The target is the small subunit of a bacterial nitrite reductase (NADH).

Target sequence: MTAVLEPTWVNVCALRMLPPEHGVAVLLPSGEQIAVFRTQDDELFALDNLDPVSGAAVLSRGIVGDRAGRPVVSSPMHKQAFDLRTGRCLDDPTIFVRAHPVRLVAETVQVGRP

Starting minibinder sequence: MEDEIELKFPGGLRIRLTVDRDGDEPQLIATVRYVDDDDDDDDPSDRHIFIFPLADAPRGLAQILEEARRQ

In silico complex, binder last:
Amino acid sequence: MTAVLEPTWVNVCALRMLPPEHGVAVLLPSGEQIAVFRTQDDELFALDNLDPVSGAAVLSRGIVGDRAGRPVVSSPMHKQAFDLRTGRCLDDPTIFVRAHPVRLVAETVQVGRP
Amino acid sequence: MEDEIELKFPGGLRIRLTVDRDGDEPQLIATVRYVDDDDDDDDPSDRHIFIFPLADAPRGLAQILEEARRQ
């Protein structure tokens, strides 16, 4: 059996509902929370909303920014920066959050799920 | 065609609810903010946006209120 490489796309919201330089918390019916971010350059990223350091679902409240051309979000709890593309913590390589695929289809933001 | 309601709670908590019906499933958009004294009212970083299916509203709102109570 070949592993399925195509995600299941879940509608999140219209793009207009996601302000630039901000994140939103998407509360899935499963109970999971996905933080979806929009940068000033209109790139979209999605990470698990659970901050693994604090145990609080707060990553969508983080400050979106840039470190040397790398889009990041800084957690409000401990100010760790997470790479928006990969979910890796820039300051501690043992810490990461899961990154999820995201796309824009007909002005609707969708997040990819396994 | 969006409906908008703002809920006001003690302690300055405000939750604006908007329904987005443009997709296959209506989404509830909850914009949570805390209004304090005038010095803090202009901080846009105090807004927290939650999005979930309208059909999941009881669980989604309960989760938001529980998180707000802890603060």

All structures and changes in binding described here come from computation, and none has been measured.

The first candidate has methionine in place of Phe50, threonine in place of Asp56, glutamate in place of Arg59 and aspartate in place of Glu67. The predicted consequence for complex formation is a loss relative to its parent, the starting design. In the parent, Phe50 on strand 4 rests against target Ala25 and Leu27, while Arg59 and Glu67 on the helix hydrogen-bond to the target's Leu28 backbone and Gln33, respectively. The candidate cannot be placed reliably on the target, so no single edit can be blamed, and the parent stays.

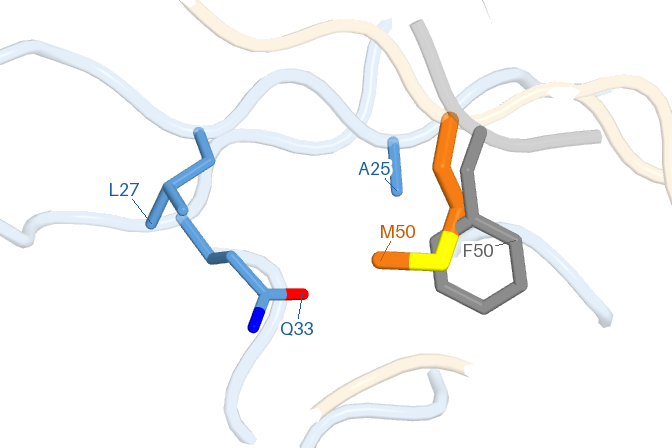
Methionine in place of Phe50 near target Ala25, Leu27 and Gln33, with the old side chain gray, the new one orange and target residues blue. Only one of the repeated predictions is pictured each time, with dashes for its possible hydrogen bonds; the text goes by what most predictions agree on, which may be fewer bonds.

A candidate with serine in place of Asp22 and glutamate in place of Phe52 seems, as modelled, to bind less strongly than the parent. The parent's loop residue Asp22 forms a salt bridge with target Arg16, and Phe52 on strand 4 lies against target Leu27. Removing a charge pair and putting a carboxylate beside a leucine could both be costly, but no dependable complex emerges to confirm this. Neither edit is kept.

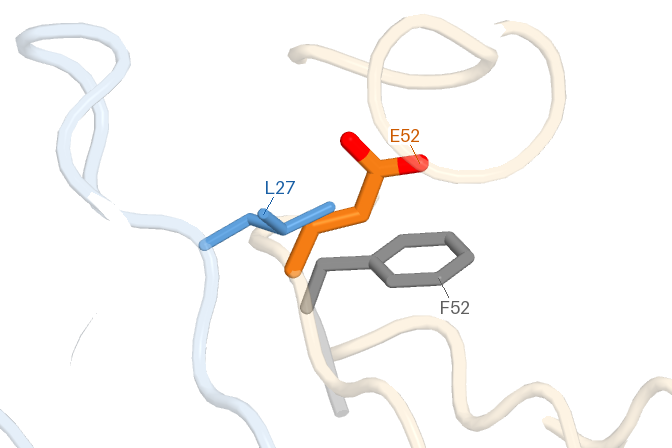
Glutamate in place of Phe52, beside target Leu27.

Introducing glutamine in place of His48 is predicted to raise binding greatly. The histidine, on strand 4, hydrogen-bonds to and leans against target Arg61. Glutamine still leans there, but its hydrogen bonds go to target Asn49, Ser60 and the backbone of Ala57. Its flexible amide, both donor and acceptor, probably matches this polar site better than a rigid ring. Among the gains elsewhere, binder Asp20 forms a salt bridge with target Arg16. This candidate becomes the parent.

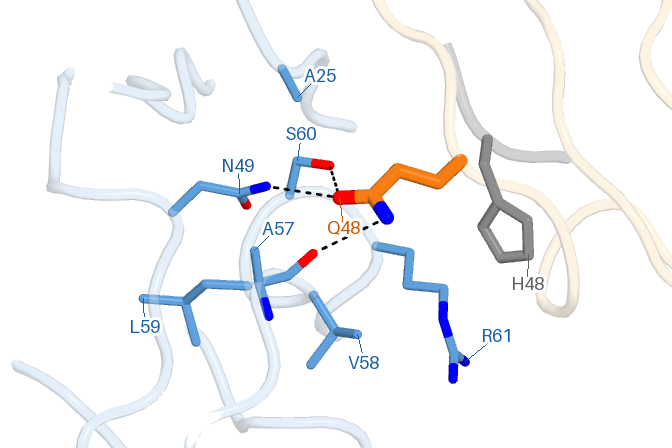
Glutamine in place of His48, among target Asn49, Ala57, Ser60 and Arg61.

With threonine in place of Ile49, the binder's computed hold on the target is essentially unchanged. Either residue on strand 4 touches target Val24 and pairs through its backbone with target Ala25. Both are beta-branched and suit a strand, which may explain the tolerance. The parent keeps isoleucine.

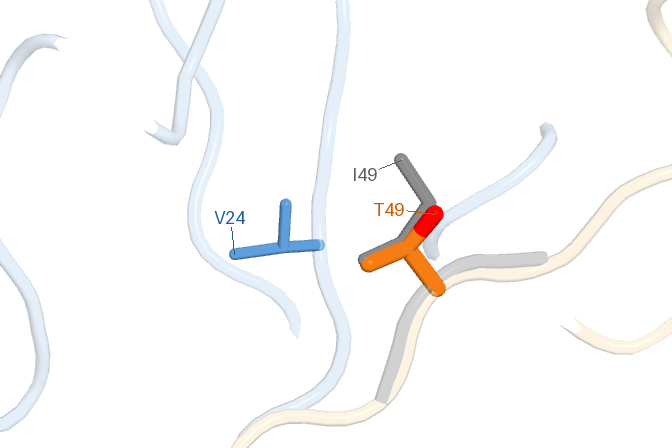
Threonine in place of Ile49, beside target Val24.

Leucine in place of Gln27, together with glutamine in place of Glu67, reads as a gain for predicted binding. On strand 3, binder position 27 trades a hydrogen bond to the backbone of target Val12 for nonpolar contact with target Met17. On the helix, Gln67 keeps the bond to target Gln33 and adds one to the backbone of target Ala57. Either edit could account for the gain, and both pass into the new parent.

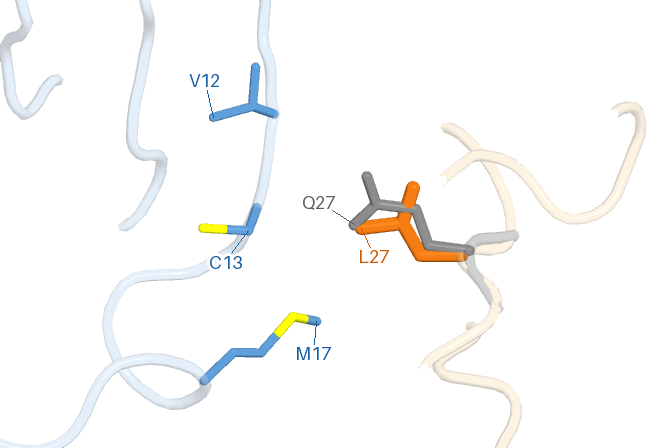
Leucine in place of binder Gln27, near target Val12, Cys13 and Met17.

Putting glutamate back in place of Gln67 carries a predicted loss for complex formation. The bond to target Gln33 survives, but the one to the target's Ala57 backbone goes, and binder Leu27 shifts from target Met17 to Cys13. This reversal isolates the value of Gln67, plausibly because an amide can donate a hydrogen bond to a backbone carbonyl and a carboxylate cannot. Glutamine stays.

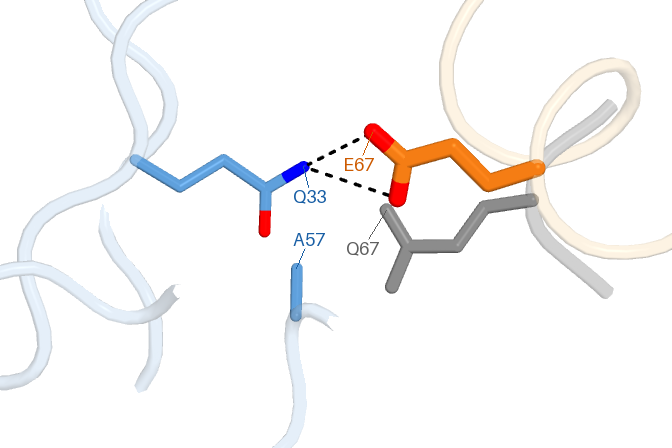
Glutamate in place of Gln67, near target Gln33 and Ala57.

The next candidate has glutamate in place of both Asp22 and Arg47, asparagine in place of Gln67 and tyrosine in place of Gln71. It appears in the prediction to bind far less strongly than the parent. Glu22 preserves the salt bridge to target Arg16, position 47 remains marginal, and Tyr71 reaches target Ala56. The shorter Asn67, however, loses the bonds to target Gln33 and Ala57, and binder Gln48 loses its bond to target Asn49. These losses are likely contributors, though the edits cannot be separated. All are discarded.

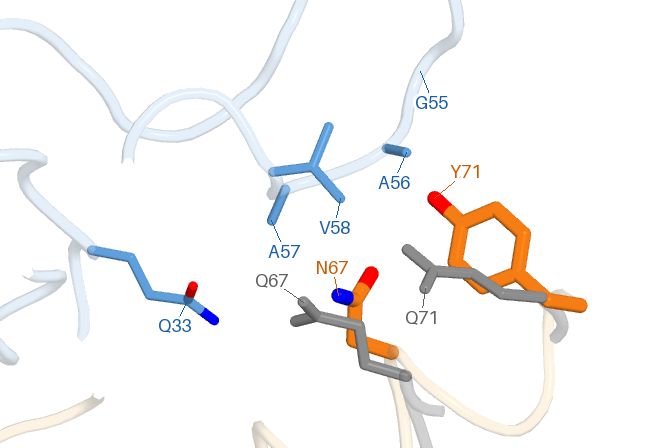
Asparagine in place of Gln67 and tyrosine in place of Gln71, near target Gln33, Ala56 and Ala57.

Introducing glutamate in place of Gln48 is expected to lower binding sharply. Glutamate still bonds to target Asn49 and Ser60, but no longer to the Ala57 backbone, and packing around target Met17 also recedes. Since the side chains are nearly the same shape, the site probably needs a neutral group that can donate a hydrogen bond, despite the nearby positive charge of target Arg61. The parent stands.

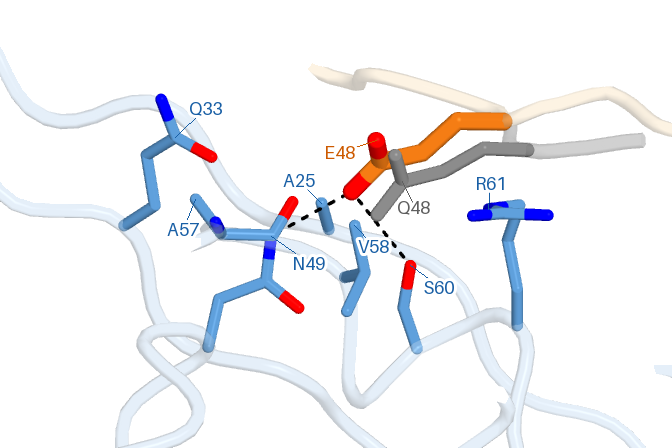
Glutamate in place of Gln48, among target Asn49, Ala57, Ser60 and Arg61.

With methionine in place of Gly60, the modelled hold on the target loosens greatly. This helix glycine only grazes target Leu27, whereas methionine presses against target Leu27 and Leu28. The added contacts do not explain the loss, although a long side chain may crowd the space where the helix meets the target. The edit is dropped.

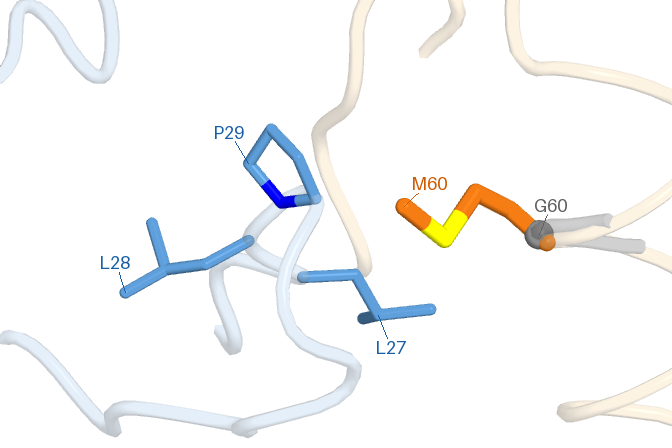
Methionine in place of Gly60, near target Leu27, Leu28 and Pro29.

Judged by the prediction, leucine in place of Phe50 with valine in place of Gln67 is a large loss for binding. No reliable arrangement of the complex results, so the explanation rests on the parent. Leucine may cover target Ala25 and Leu27 less well than the aromatic ring, and the valine side chain cannot hydrogen-bond to target Gln33 or Ala57. Neither is carried forward.

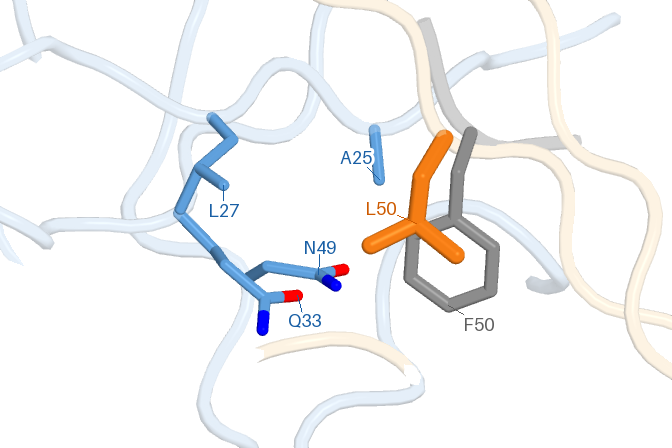
Leucine in place of Phe50, near target Ala25, Leu27, Gln33 and Asn49.

For leucine in place of Pro53 and tryptophan in place of Ile64, the computed consequence is a large loss in complex formation. Leu53 on strand 4 finds target Pro29, but helix position 64 gives up its packing against target Leu27, and the binder settles in a different orientation. The bulky indole may not fit where isoleucine does. The parent is retained.

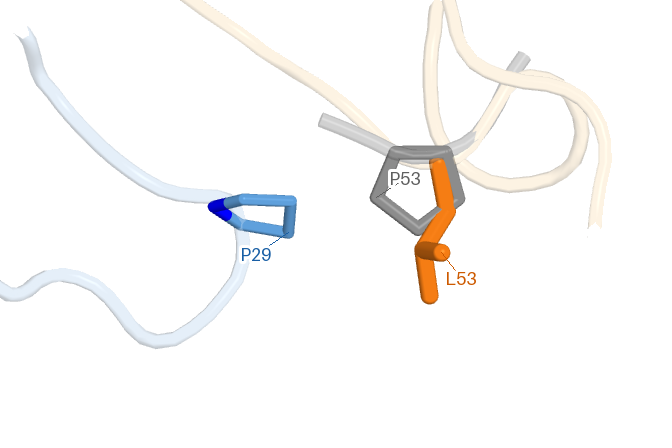
Leucine in place of Pro53 near target Pro29, with the parent superimposed on the candidate's binding position.

Another candidate carries asparagine in place of Ile49, methionine in place of Ile51, phenylalanine in place of Pro53 and alanine in place of Arg59. Its predicted binding looks far weaker than the parent's. In the parent, Ile49 and Ile51 pair their backbones with the target strand bearing Ala25 and Leu27, and together cover target Cys13, Met17 and Val24. Losing both beta-branched residues may unsettle that pairing, while alanine cannot replace arginine's bond to the target's Leu28 backbone. The modelled complex is too uncertain to check either idea, and the edits are set aside.

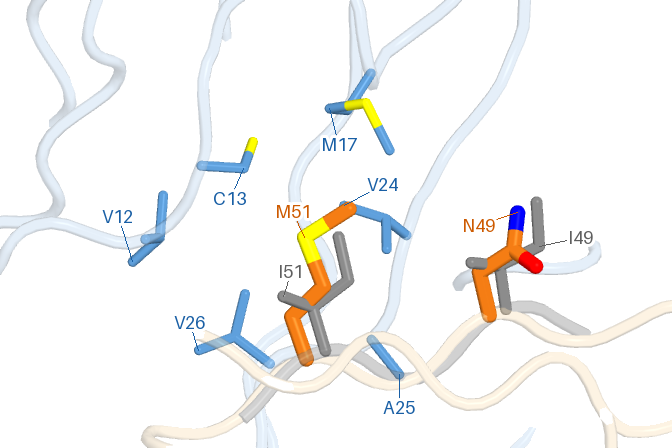
Methionine in place of Ile51 and asparagine in place of Ile49, near target Cys13, Met17, Val24 and Ala25.

Introducing phenylalanine in place of Ile51 is predicted to leave binding about as it is. The ring preserves the backbone pairing and the contacts with target Cys13, Met17 and Val24. It also reaches target Val12, while binder Leu27 loses touch with target Met17. The patch seems to accept a larger hydrophobic residue without rewarding it, and isoleucine stays.

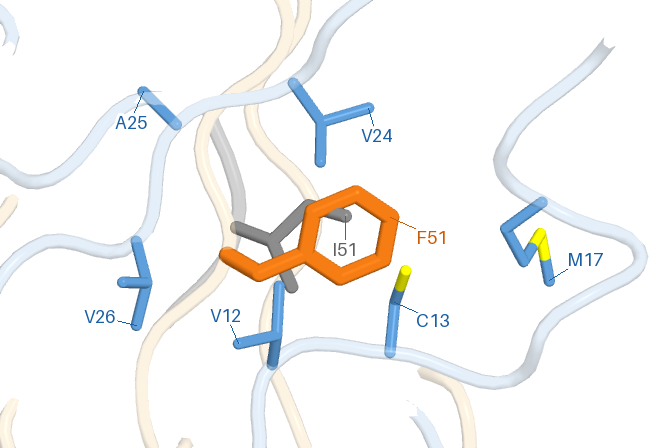
Phenylalanine in place of Ile51, near target Val12, Cys13, Met17 and Val24.

With aspartate in place of Arg47 and leucine in place of Gln71, the expected hold on the target loosens. Both are peripheral loop positions: residue 47 only brushes target Arg61 before and after, and Leu71 scarcely reaches target Ala56 and Val58. The cost may be indirect, since binder Gln48 loses its bond to target Asn49, as it does in the earlier candidate with an acid at position 47. Both edits are dropped.

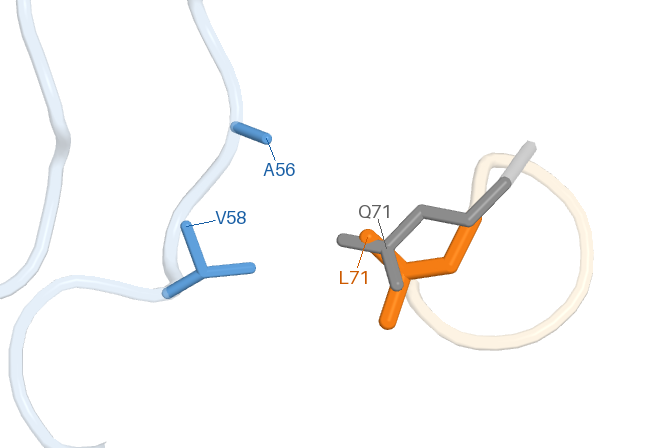
Leucine in place of Gln71, near target Ala56 and Val58.

Restoring histidine in place of Gln48 amounts to a large loss for predicted binding. Histidine bonds to target Ser60 and lies against Arg61, but makes no hydrogen bond to target Asn49 or Ala57. Binder Leu27 and Ile51 also part from target Met17. The preference for glutamine thus holds in the present parent, which keeps it.

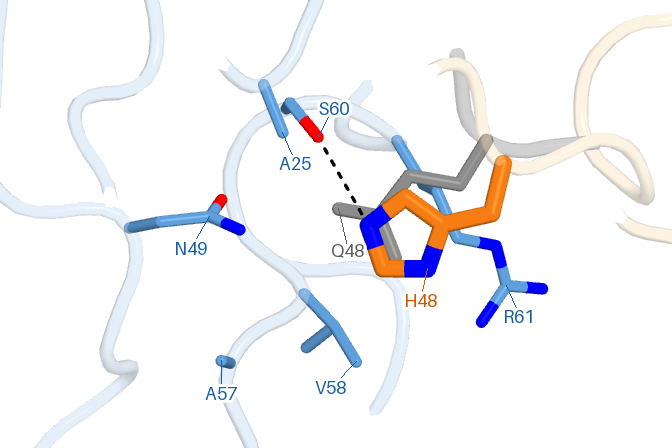
Histidine in place of Gln48, among target Asn49, Ala57, Ser60 and Arg61.

Tyrosine in place of Gln48 and alanine in place of Arg59 bring a large computed loss in complex formation. Tyrosine rests on target Ala25 without the hydrogen bonds of glutamine, alanine gives up arginine's contacts with target Leu28 and Pro29, and the binder docks differently. The other edits at position 48 make tyrosine a likely cause, but alanine may share the blame. The parent is unchanged.

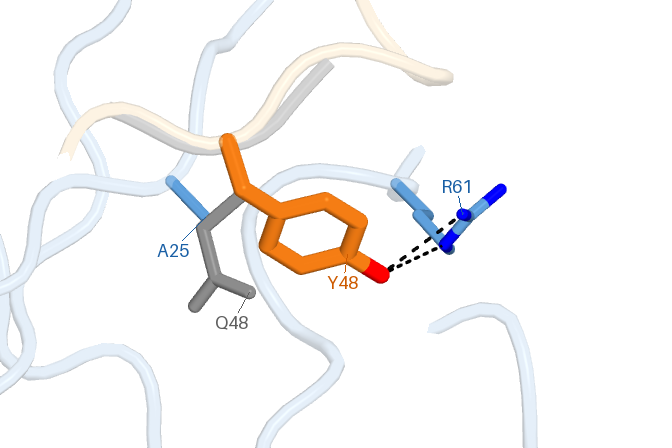
Tyrosine in place of Gln48 near target Ala25 and Arg61, with the parent superimposed on the candidate's binding position.

The candidate with histidine in place of Gln48 and glutamate in place of Gln67 seems, by computation, to bind far less strongly than the parent. His48 merely lies against target Arg61, and Glu67 bonds only to target Gln33. Neither engages the target's Ala57 backbone, in line with the separate reversals. Both glutamines remain in the parent.

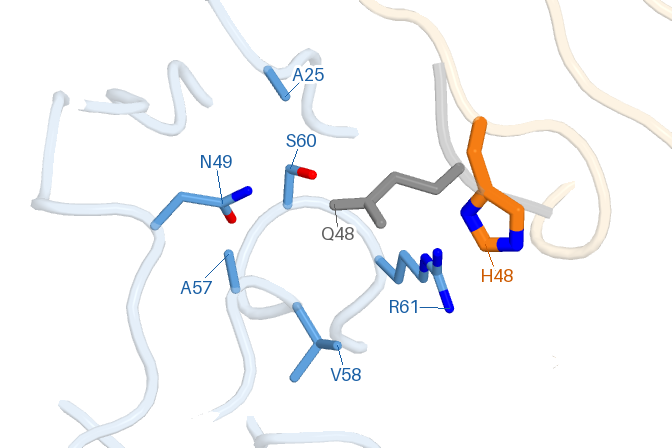
Histidine in place of Gln48, shown with target Ala25, Asn49, Ala57, Ser60 and Arg61.

Introducing glutamate in place of Asp22, valine in place of binder Leu28, threonine in place of Ile49 and alanine in place of Gly60 is predicted to raise binding. The edited residues' own contacts do not explain why. Glu22 still pairs with target Arg16, Val28 on strand 3 has no lasting contact, Thr49 still meets target Val24 and Ala25, and Ala60 only skims target Leu27. Elsewhere, the backbone of binder Ser45 gains a bond to target Arg61, and binder Asp56 and Arg59 make new contacts with target Pro29. A subtle resettling of the binder is plausible, but no single edit can be credited. All are kept.

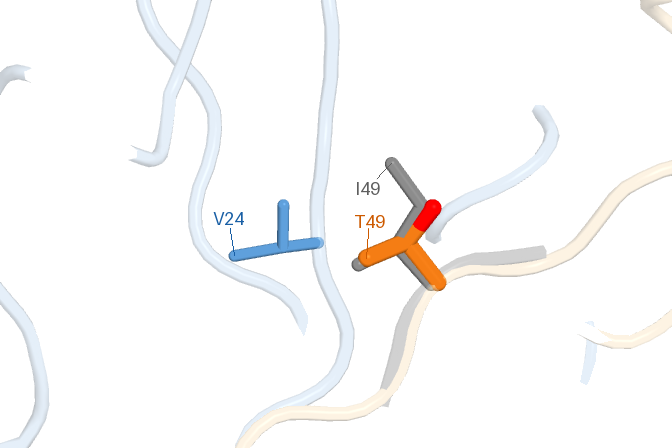
Threonine in place of Ile49, next to target Val24.

This last candidate is the best overall, and is predicted to bind far better than the starting design. It carries Glu22, Leu27, Val28, Gln48, Thr49, Ala60 and Gln67.

Final sequence: MEDEIELKFPGGLRIRLTVDREGDEPLVIATVRYVDDDDDDDDPSDRQTFIFPLADAPRALAQILEQARRQ

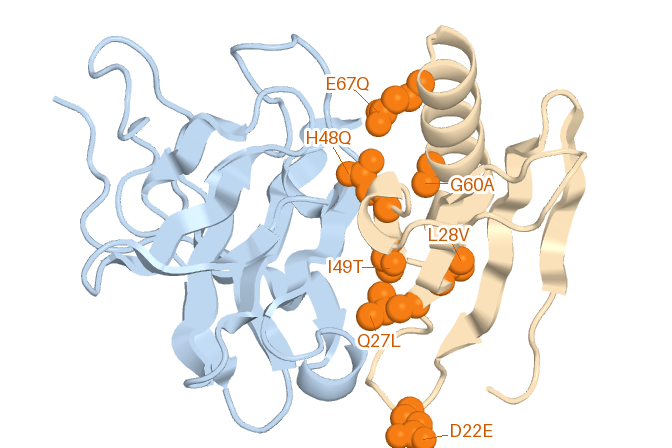
The whole final complex, with the target pale blue, the binder pale orange and the side chains that differ from the start as orange spheres.

The predictions favor a binder whose strand 4 pairs, through positions 49 and 51, with the backbone of target Ala25 and Leu27. Position 49 accepts isoleucine or threonine, and position 51 isoleucine or phenylalanine. In the best design, nonpolar side chains flank this pairing: binder Phe50 and Ile64 cover target Leu27, while binder Leu27 and Ile29 cover target Met17. At the edges, acids at binder positions 20 and 22 meet target Arg16, and binder Arg59 bonds to the backbone of target Leu28 and Pro29, although their individual worth is untested.

The clearest predicted preference is for glutamine at binder positions 48 and 67. These neutral amides both reach the target's Ala57 backbone, with the former also bonding to target Asn49 and Ser60 and the latter to target Gln33. The predictions argue against glutamate at either position, histidine at 48, and methionine at binder position 60, where glycine or alanine fits. With less certainty, because the edits come in groups, they also discourage shortening residue 67, enlarging residue 64, placing an acid at 47 or 52, and replacing Phe50, Pro53 or Arg59.